The target was a cystatin domain-containing protein, or possibly one domain of it.

Target sequence: MAGGWNLKEISSKLPEDVEKGFKEVTQHLVGASYEPVLYAGSQVVAGFNYMIICKQILSDKDATEHLVKLVINVFNEKWSIVDIDEIV

Starting nanobody binder, numbered sequentially along the chain: EVQLVESGGGLVQAGESLRLSCAASGSIANADFLGWYRQPPGKQREGVAAITSNGITFYAESVKGRFAISKANAKNTVYLQMNSLRPEDTAVYYCKVYISGRTYWGQGTQVTVSS

Folding the sequences together gives this model.
Amino acid sequence: MAGGWNLKEISSKLPEDVEKGFKEVTQHLVGASYEPVLYAGSQVVAGFNYMIICKQILSDKDATEHLVKLVINVFNEKWSIVDIDEIV
Amino acid sequence: EVQLVESGGGLVQAGESLRLSCAASGSIANADFLGWYRQPPGKQREGVAAITSNGITFYAESVKGRFAISKANAKNTVYLQMNSLRPEDTAVYYCKVYISGRTYWGQGTQVTVSS
């Protein structure tokens, strides 16, 4: 069973290893770019999940912006995206 | 468990202002984000405004420049200042708090803007 979210590390800065993972999984995404706004916390799963609140900037003509919740996972040193959920 | 109660809705004329409040039964200081959503008649619920724990605000394009979200952690309350109201702003307005991996919604408050 997955543990609860640990929010004691909420910060405007991503932890160093989380920042590297974030860049790895987002820099190759097509259709949008992502800028971290808030590191919200971590969760123990098979590996770790990390919750990051981001500005999403779409590659459309208007450069449409959304605020999204991004959850990323690390397992066996491999990073992946679990969820991208639009806030506004 | 957090309970949210919205207030401040009502009937107003176009061009007028309203301030919505969302009182939380528990601390919102650790919330990842807080937001206001609305459901216009016969339409899906849509996001209006959000504020993150570090104070960054976001607004739907339709309300930018007219609405302002804020929070008072000491009062466990989230606000939405709504200026220059239009008939298309008519909706049930809900507050939402995302905290400790969980989403909490209020029951909603009706805003009706007559022309």

All structures and outcomes here were computed, and none was measured.

## Design 1

Ile56→Gly/Tyr98→Phe altered the binder's CDR2 and CDR3 loops. Ile56 had rested on target Val37, while Tyr98 lay against target Met51 and Lys69 and hydrogen-bonded to the lysine. The pair made for a better predicted binder and became the running best.

Phe98 kept the packing without the hydrogen bond, suggesting that the hydroxyl was dispensable. Gly56 made no lasting contact, but binder Phe58 now reached Val37. Neither mutation could be credited alone.

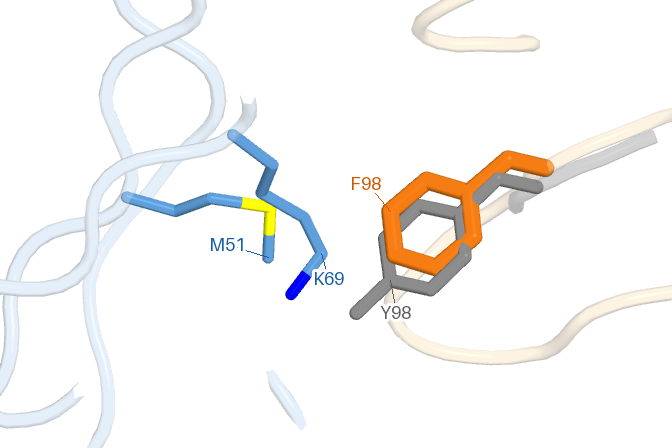
Tyr98→Phe beside target Met51 and Lys69, with the old side chain gray, the new one orange and target residues blue. Throughout, dashed lines are the polar contacts of just the one model drawn; the description keeps to bonds found in a majority of the models.

## Design 2

Thr52→Asn/Tyr59→Phe changed CDR2, where Thr52 had grazed target Val37, Ile53 and Leu67, and Tyr59 had brushed Val88. The variant showed reduced predicted binding and was dropped. It could not be placed reliably on the target. An amide may suit the nonpolar surroundings of position 52 poorly.

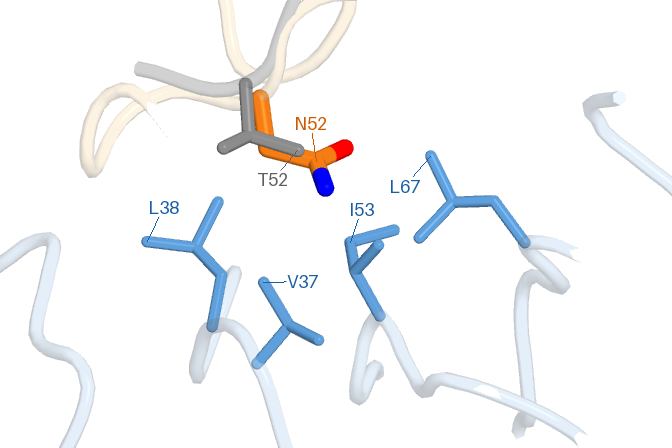
Thr52→Asn overlaid on the earlier pose, near target Val37, Leu38, Ile53 and Leu67.

## Design 3

Phe33→Val/Asn54→Met replaced a CDR1 ring lying on target Ile53 and Ile87 and a CDR2 amide hydrogen-bonded to the backbone of target Val37. Predicted binding fell sharply, and the pair was discarded. The pose was uncertain. Valine covers less surface than phenylalanine and methionine lacks the amide, so either could have contributed.

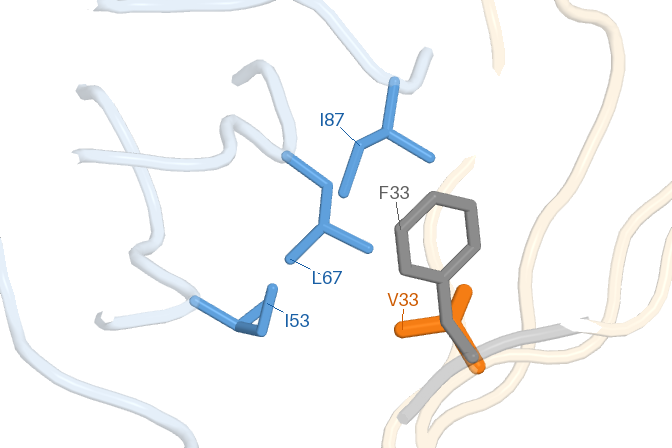
Phe33→Val near target Ile53, Leu67 and Ile87.

## Design 4

Asp32→Asn/Ser100→Gly changed a CDR1 residue that skimmed target Leu38 and Ala40 and a CDR3 residue with no stable contact. The mutations were expected to lower affinity greatly and were not kept. No dependable pose emerged, and the faint original contacts did not explain the loss.

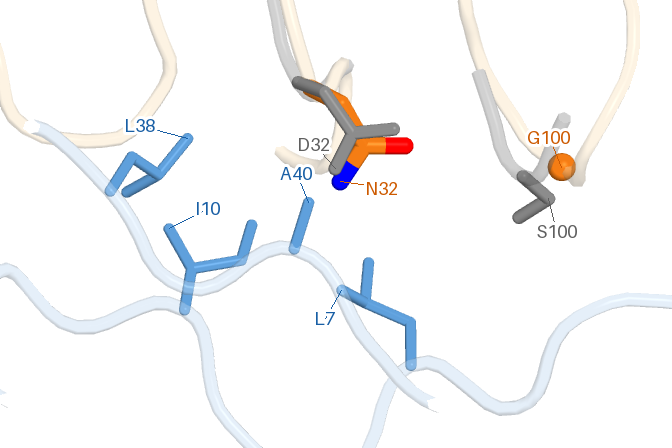
Asp32→Asn/Ser100→Gly overlaid on the earlier pose, near target Leu7, Ile10, Leu38 and Ala40.

## Design 5

Asn30→Gly removed a CDR1 side chain that only brushed target Ile10. The variant was predicted to bind about as well as the running best, which was retained. Gly30 still grazed Ile10, and binder framework residue Tyr37 gained packing against target Ile87. The Asn30 side chain apparently contributed little.

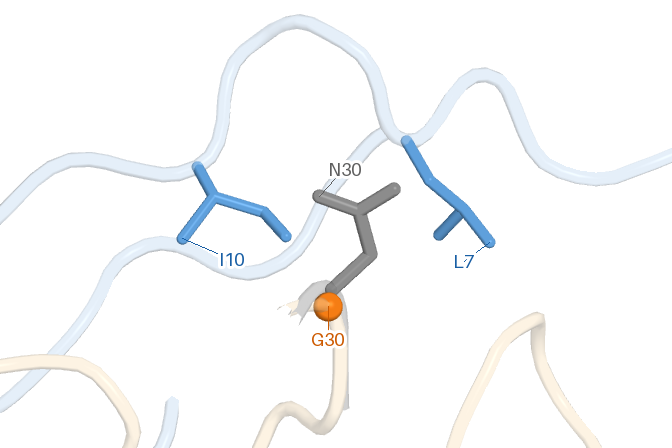
Asn30→Gly near target Leu7 and Ile10.

## Design 6

Asn54→Glu replaced the binder amide bonded to the target's Val37 backbone. It made for a far worse predicted binder, with no reliable pose, and was rejected. Like methionine, glutamate is longer than asparagine and lacks a side-chain hydrogen-bond donor, so it probably could not reproduce that bond.

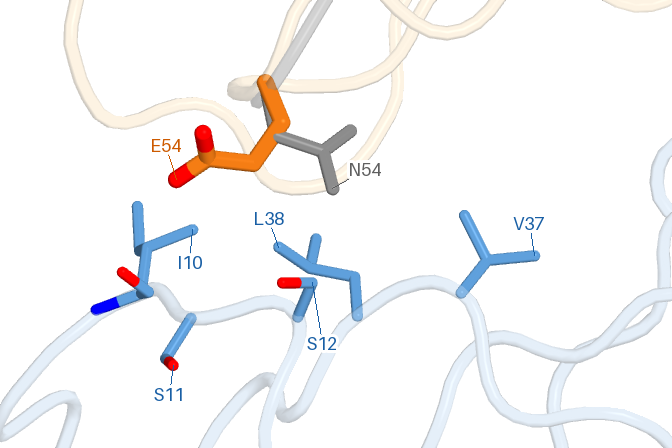
Asn54→Glu overlaid on the earlier pose, near target Ile10, Ser11, Ser12, Val37 and Leu38.

## Design 7

Phe33→Lys substituted the binder ring that covered target Ile53 and Ile87. The variant showed greatly reduced predicted binding and was set aside. Its placement was unresolved, but a flexible, charged chain was probably a poor replacement for a broad ring on this hydrophobic patch.

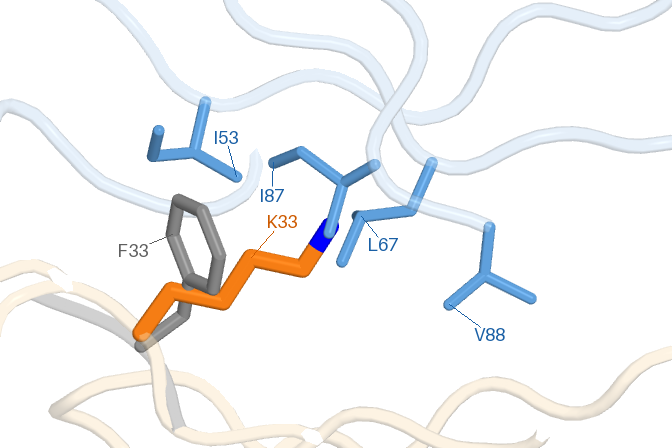
Phe33→Lys overlaid on the earlier pose, near target Ile53, Leu67, Ile87 and Val88.

## Design 8

Phe33→Leu/Phe98→Tyr changed the binder rings at target Ile53 and Ile87 and at Met51 and Lys69, respectively. Modelled binding dropped steeply, and neither mutation was kept. No trustworthy pose was found. Because tyrosine had been accommodated in the starting design, Leu33 was the likelier cause, hinting that hydrophobicity alone was insufficient there.

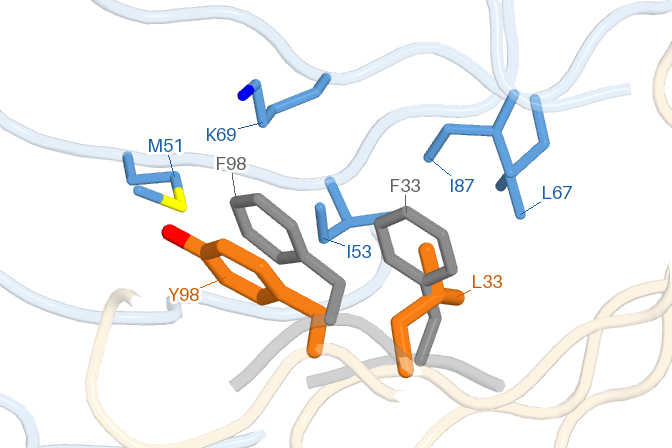
Phe33→Leu/Phe98→Tyr near target Met51, Ile53, Leu67, Lys69 and Ile87.

## Design 9

Phe98→Gly/Ser100→Leu altered CDR3, where Phe98 lay against target Met51 and Lys69 and Ser100 had no persistent partner. The pair was expected to lower affinity greatly and was dropped. The complex could not be modelled with confidence. Loss of the ring's packing was a plausible cause, although Leu100 may also have interfered.

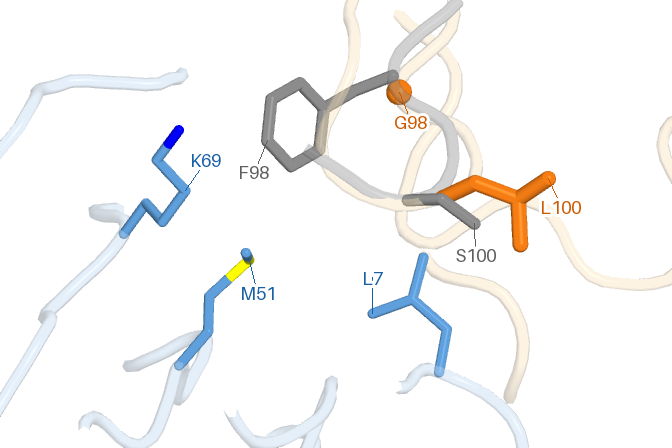
Phe98→Gly/Ser100→Leu near target Leu7, Met51 and Lys69.

## Design 10

Asn30→Glu/Tyr59→Trp changed binder residues in marginal contact with target Ile10 and Val88, respectively. The variant was predicted to bind less well and was discarded. Glu30 lost the contact, Trp59 still only grazed Val88, and binder Ala50 came to rest against that valine. These small shifts offered no clear explanation.

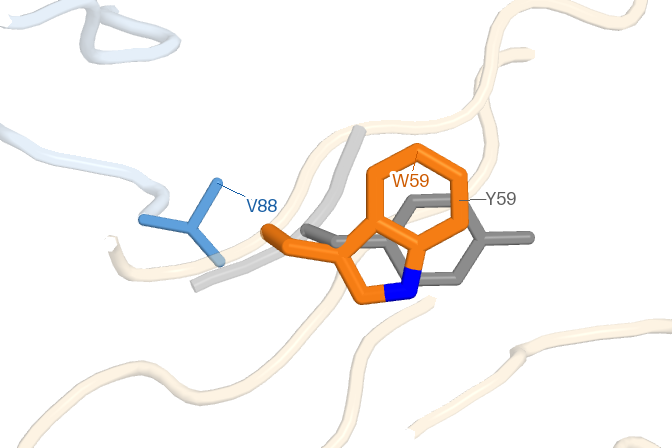
Tyr59→Trp beside target Val88.

## Design 11

Phe98→Asp replaced the CDR3 ring lying against target Met51 and Lys69. It made for a worse predicted binder and was not retained. Asp98 formed a salt bridge with Lys69, and binder Tyr37 gained packing on target Ile87. The charge pair apparently did not compensate for losing the ring's contact with methionine and the lysine's hydrocarbon stem.

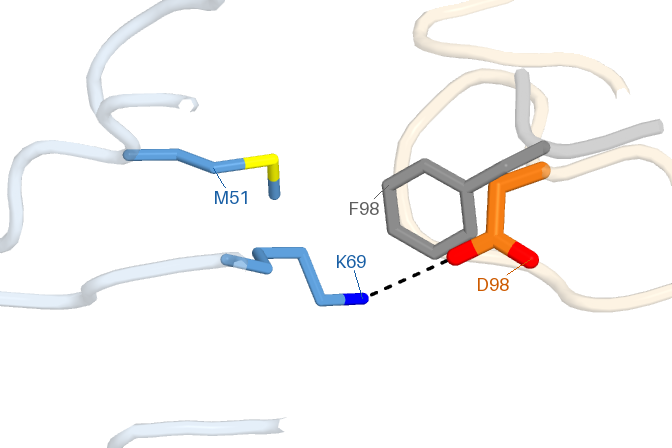
Phe98→Asp beside target Met51 and Lys69.

## Design 12

Phe33→Asn/Ser53→Arg changed the binder ring on target Ile53 and Ile87 and a CDR2 serine that skimmed target Ile10 and Leu38. The variant showed much weaker predicted binding, lacked a credible pose and was rejected. Both mutations put polar groups beside nonpolar residues, and their effects could not be separated.

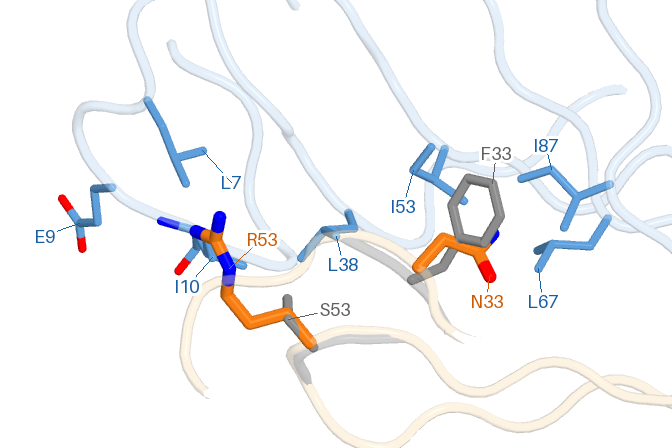
Phe33→Asn/Ser53→Arg overlaid on the earlier pose, near target Leu7, Ile10, Leu38, Ile53 and Ile87.

## Design 13

Ser53→Gln changed only the binder serine bordering target Ile10 and Leu38. Predicted binding was greatly reduced, leaving the running best in place. The pose was again uncertain. Together with the arginine variant, this suggested that the site had little room for a long polar side chain.

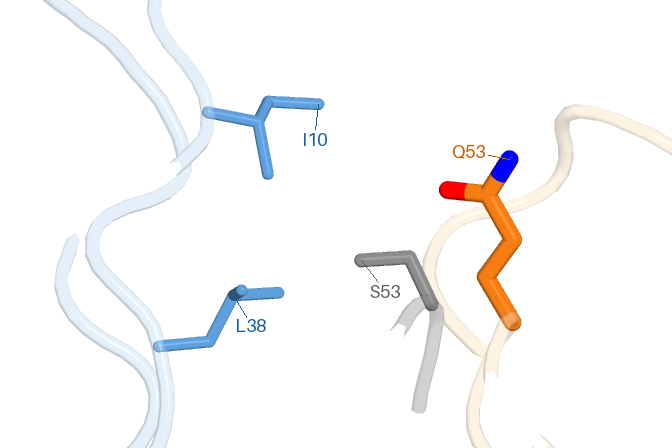
Ser53→Gln near target Ile10 and Leu38.

## Design 14

Ser100→Gly/Thr103→Ser trimmed CDR3 residues that had no lasting target contact. The pair was expected to raise affinity and was carried into the running best. Gly100 lightly touched target Leu7, while Ser103 remained unengaged, so contacts did little to explain the gain. Gly100 had also appeared in design 4, making Asn32 the likelier source of that loss.

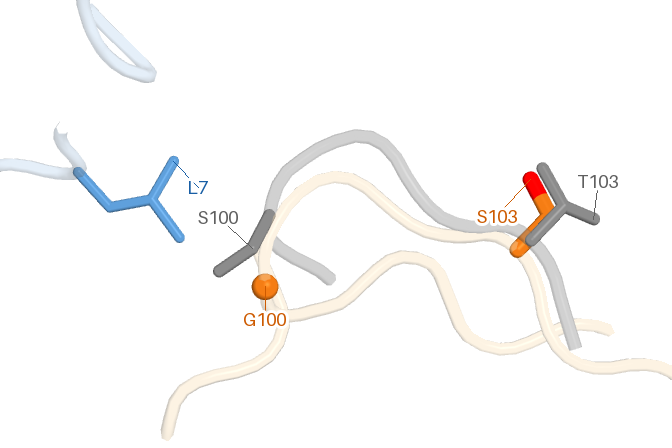
Ser100→Gly/Thr103→Ser with target Leu7.

## Design 15

Thr52→Leu/Phe58→Met changed CDR2 residues that both rested on target Val37, with Phe58 also on Leu67. The variant was predicted to bind more weakly and was dropped. Leu52 contacted target Val37, Ile53 and Leu67, while Met58 contacted Lys55, Glu65, Leu67 and Val88. Wider contact did not help, perhaps because the compact threonine and rigid ring had fitted better.

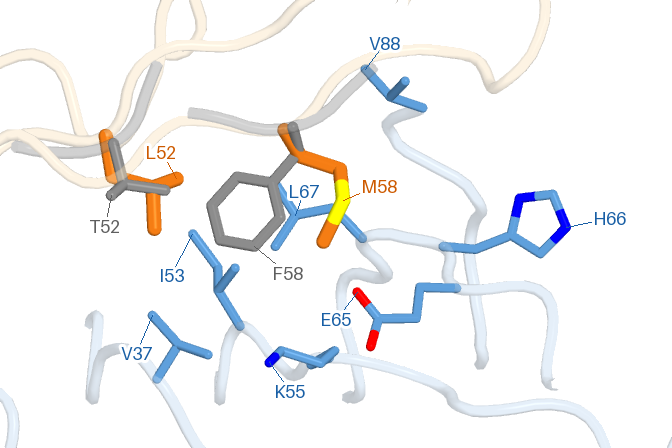
Thr52→Leu/Phe58→Met near target Val37, Ile53, Lys55, Glu65, Leu67 and Val88.

## Design 16

Asp32→Val replaced the CDR1 carboxylate that had grazed target Leu38 and Ala40. It made for a far better predicted binder and became the running best.

Val32 packed against target Ala40 and Ile53, while binder Phe33 lost its contact with Ile53. Binder Asn54 gained a hydrogen bond to target Ser12 and packing against Leu38. Valine probably suited this nonpolar strand surface, where either aspartate or asparagine would have to shed water without a polar partner.

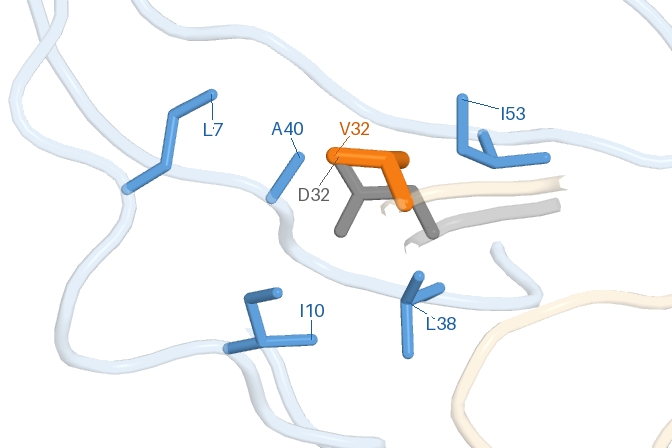
Asp32→Val near target Leu7, Ile10, Leu38, Ala40 and Ile53.

## Design 17

Gly56→Ile/Gly100→Ser restored two original binder residues. Gly56 had lacked stable contacts, and Gly100 had brushed target Leu7. The variant showed essentially unchanged predicted binding and was not adopted. Ile56 regained target Val37, binder Phe58 shifted from Val37 toward target Lys55, Glu65 and His66, and Ser100 still grazed Leu7. Neither glycine appeared essential, unless their effects cancelled.

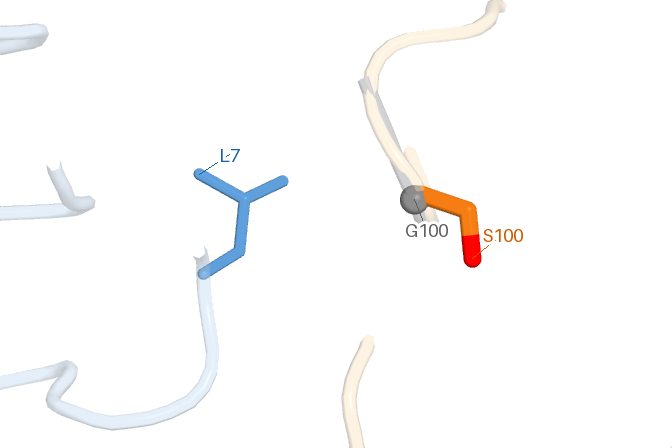
Gly100→Ser beside target Leu7.

## Design 18

Phe33→Ile replaced the binder ring, which now lay against target Ile87. Computed binding fell sharply, and the mutation was rejected. Ile33 touched target Ile53 and Ile87, but binder Phe98 lost its packing against target Lys69. The ring at position 33 may therefore have helped seat the wider interface.

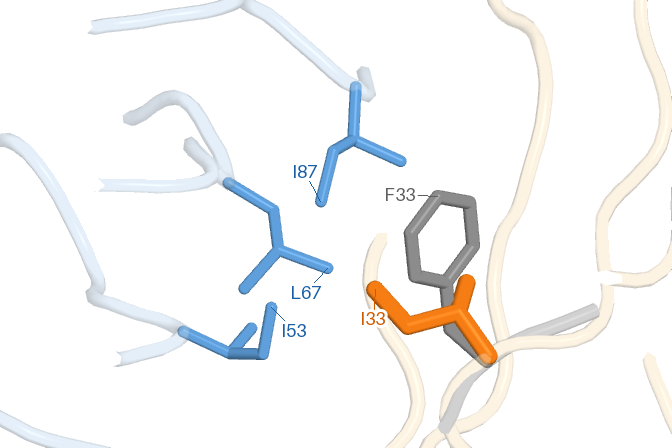
Phe33→Ile near target Ile53, Leu67 and Ile87.

## Design 19

Phe33→Val, this time alone, replaced the same ring on target Ile87. It was expected to lower affinity and was not kept. Val33 contacted target Ile53 and Ile87, and binder Phe98 again lost target Lys69. This supported a need for the ring, although the contacts did not show why valine cost less than isoleucine.

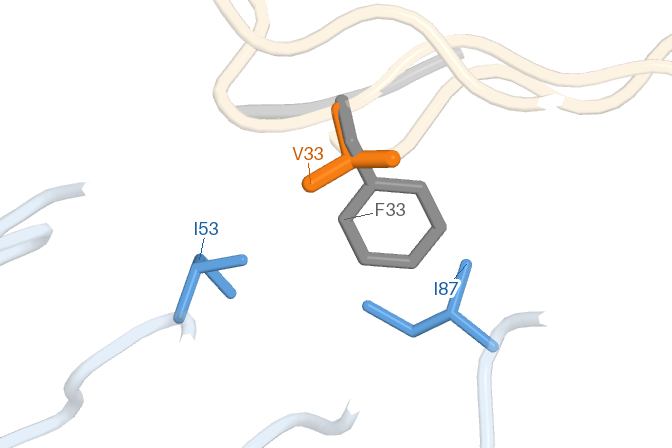
Phe33→Val beside target Ile53 and Ile87.

## Final design and target preferences

Design 16 was the overall best, carrying Asp32→Val/Ile56→Gly/Tyr98→Phe/Ser100→Gly/Thr103→Ser. Its interface was modelled with confidence, and its predicted binding was far better than that of the starting design.

Final sequence: EVQLVESGGGLVQAGESLRLSCAASGSIANAVFLGWYRQPPGKQREGVAAITSNGGTFYAESVKGRFAISKANAKNTVYLQMNSLRPEDTAVYYCKVFIGGRSYWGQGTQVTVSS

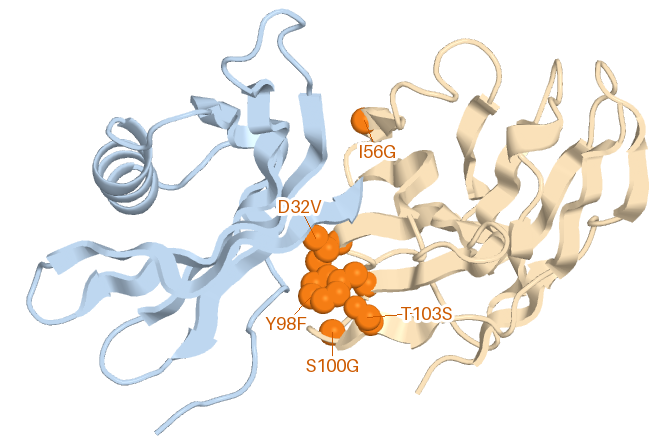
The final complex, with the target pale blue, the binder pale orange and side chains that differ from the start as orange spheres.

The predictions favored close nonpolar packing on the target's strands. In the binder, this meant a small hydrophobic residue, Val32, on target Ala40 and Ile53, and aromatic rings at Phe33 on target Ile87 and Phe98 on Met51 and Lys69. Binder Thr52 and Phe58 covered target Val37, with the ring extending to Leu67, though neither was tested alone. Hydrogen bonds ran from the short amide of binder Asn54 to target Ser12 and the Val37 backbone, and from binder Tyr37, which was never varied, to the target's Ile87 backbone.

Binder positions 30, 56 and 100 appeared more permissive. The predictions argued against polar residues at position 32, long polar chains at 53, any tested replacement of Phe33 or Asn54, and trading the ring at 98 for a salt bridge.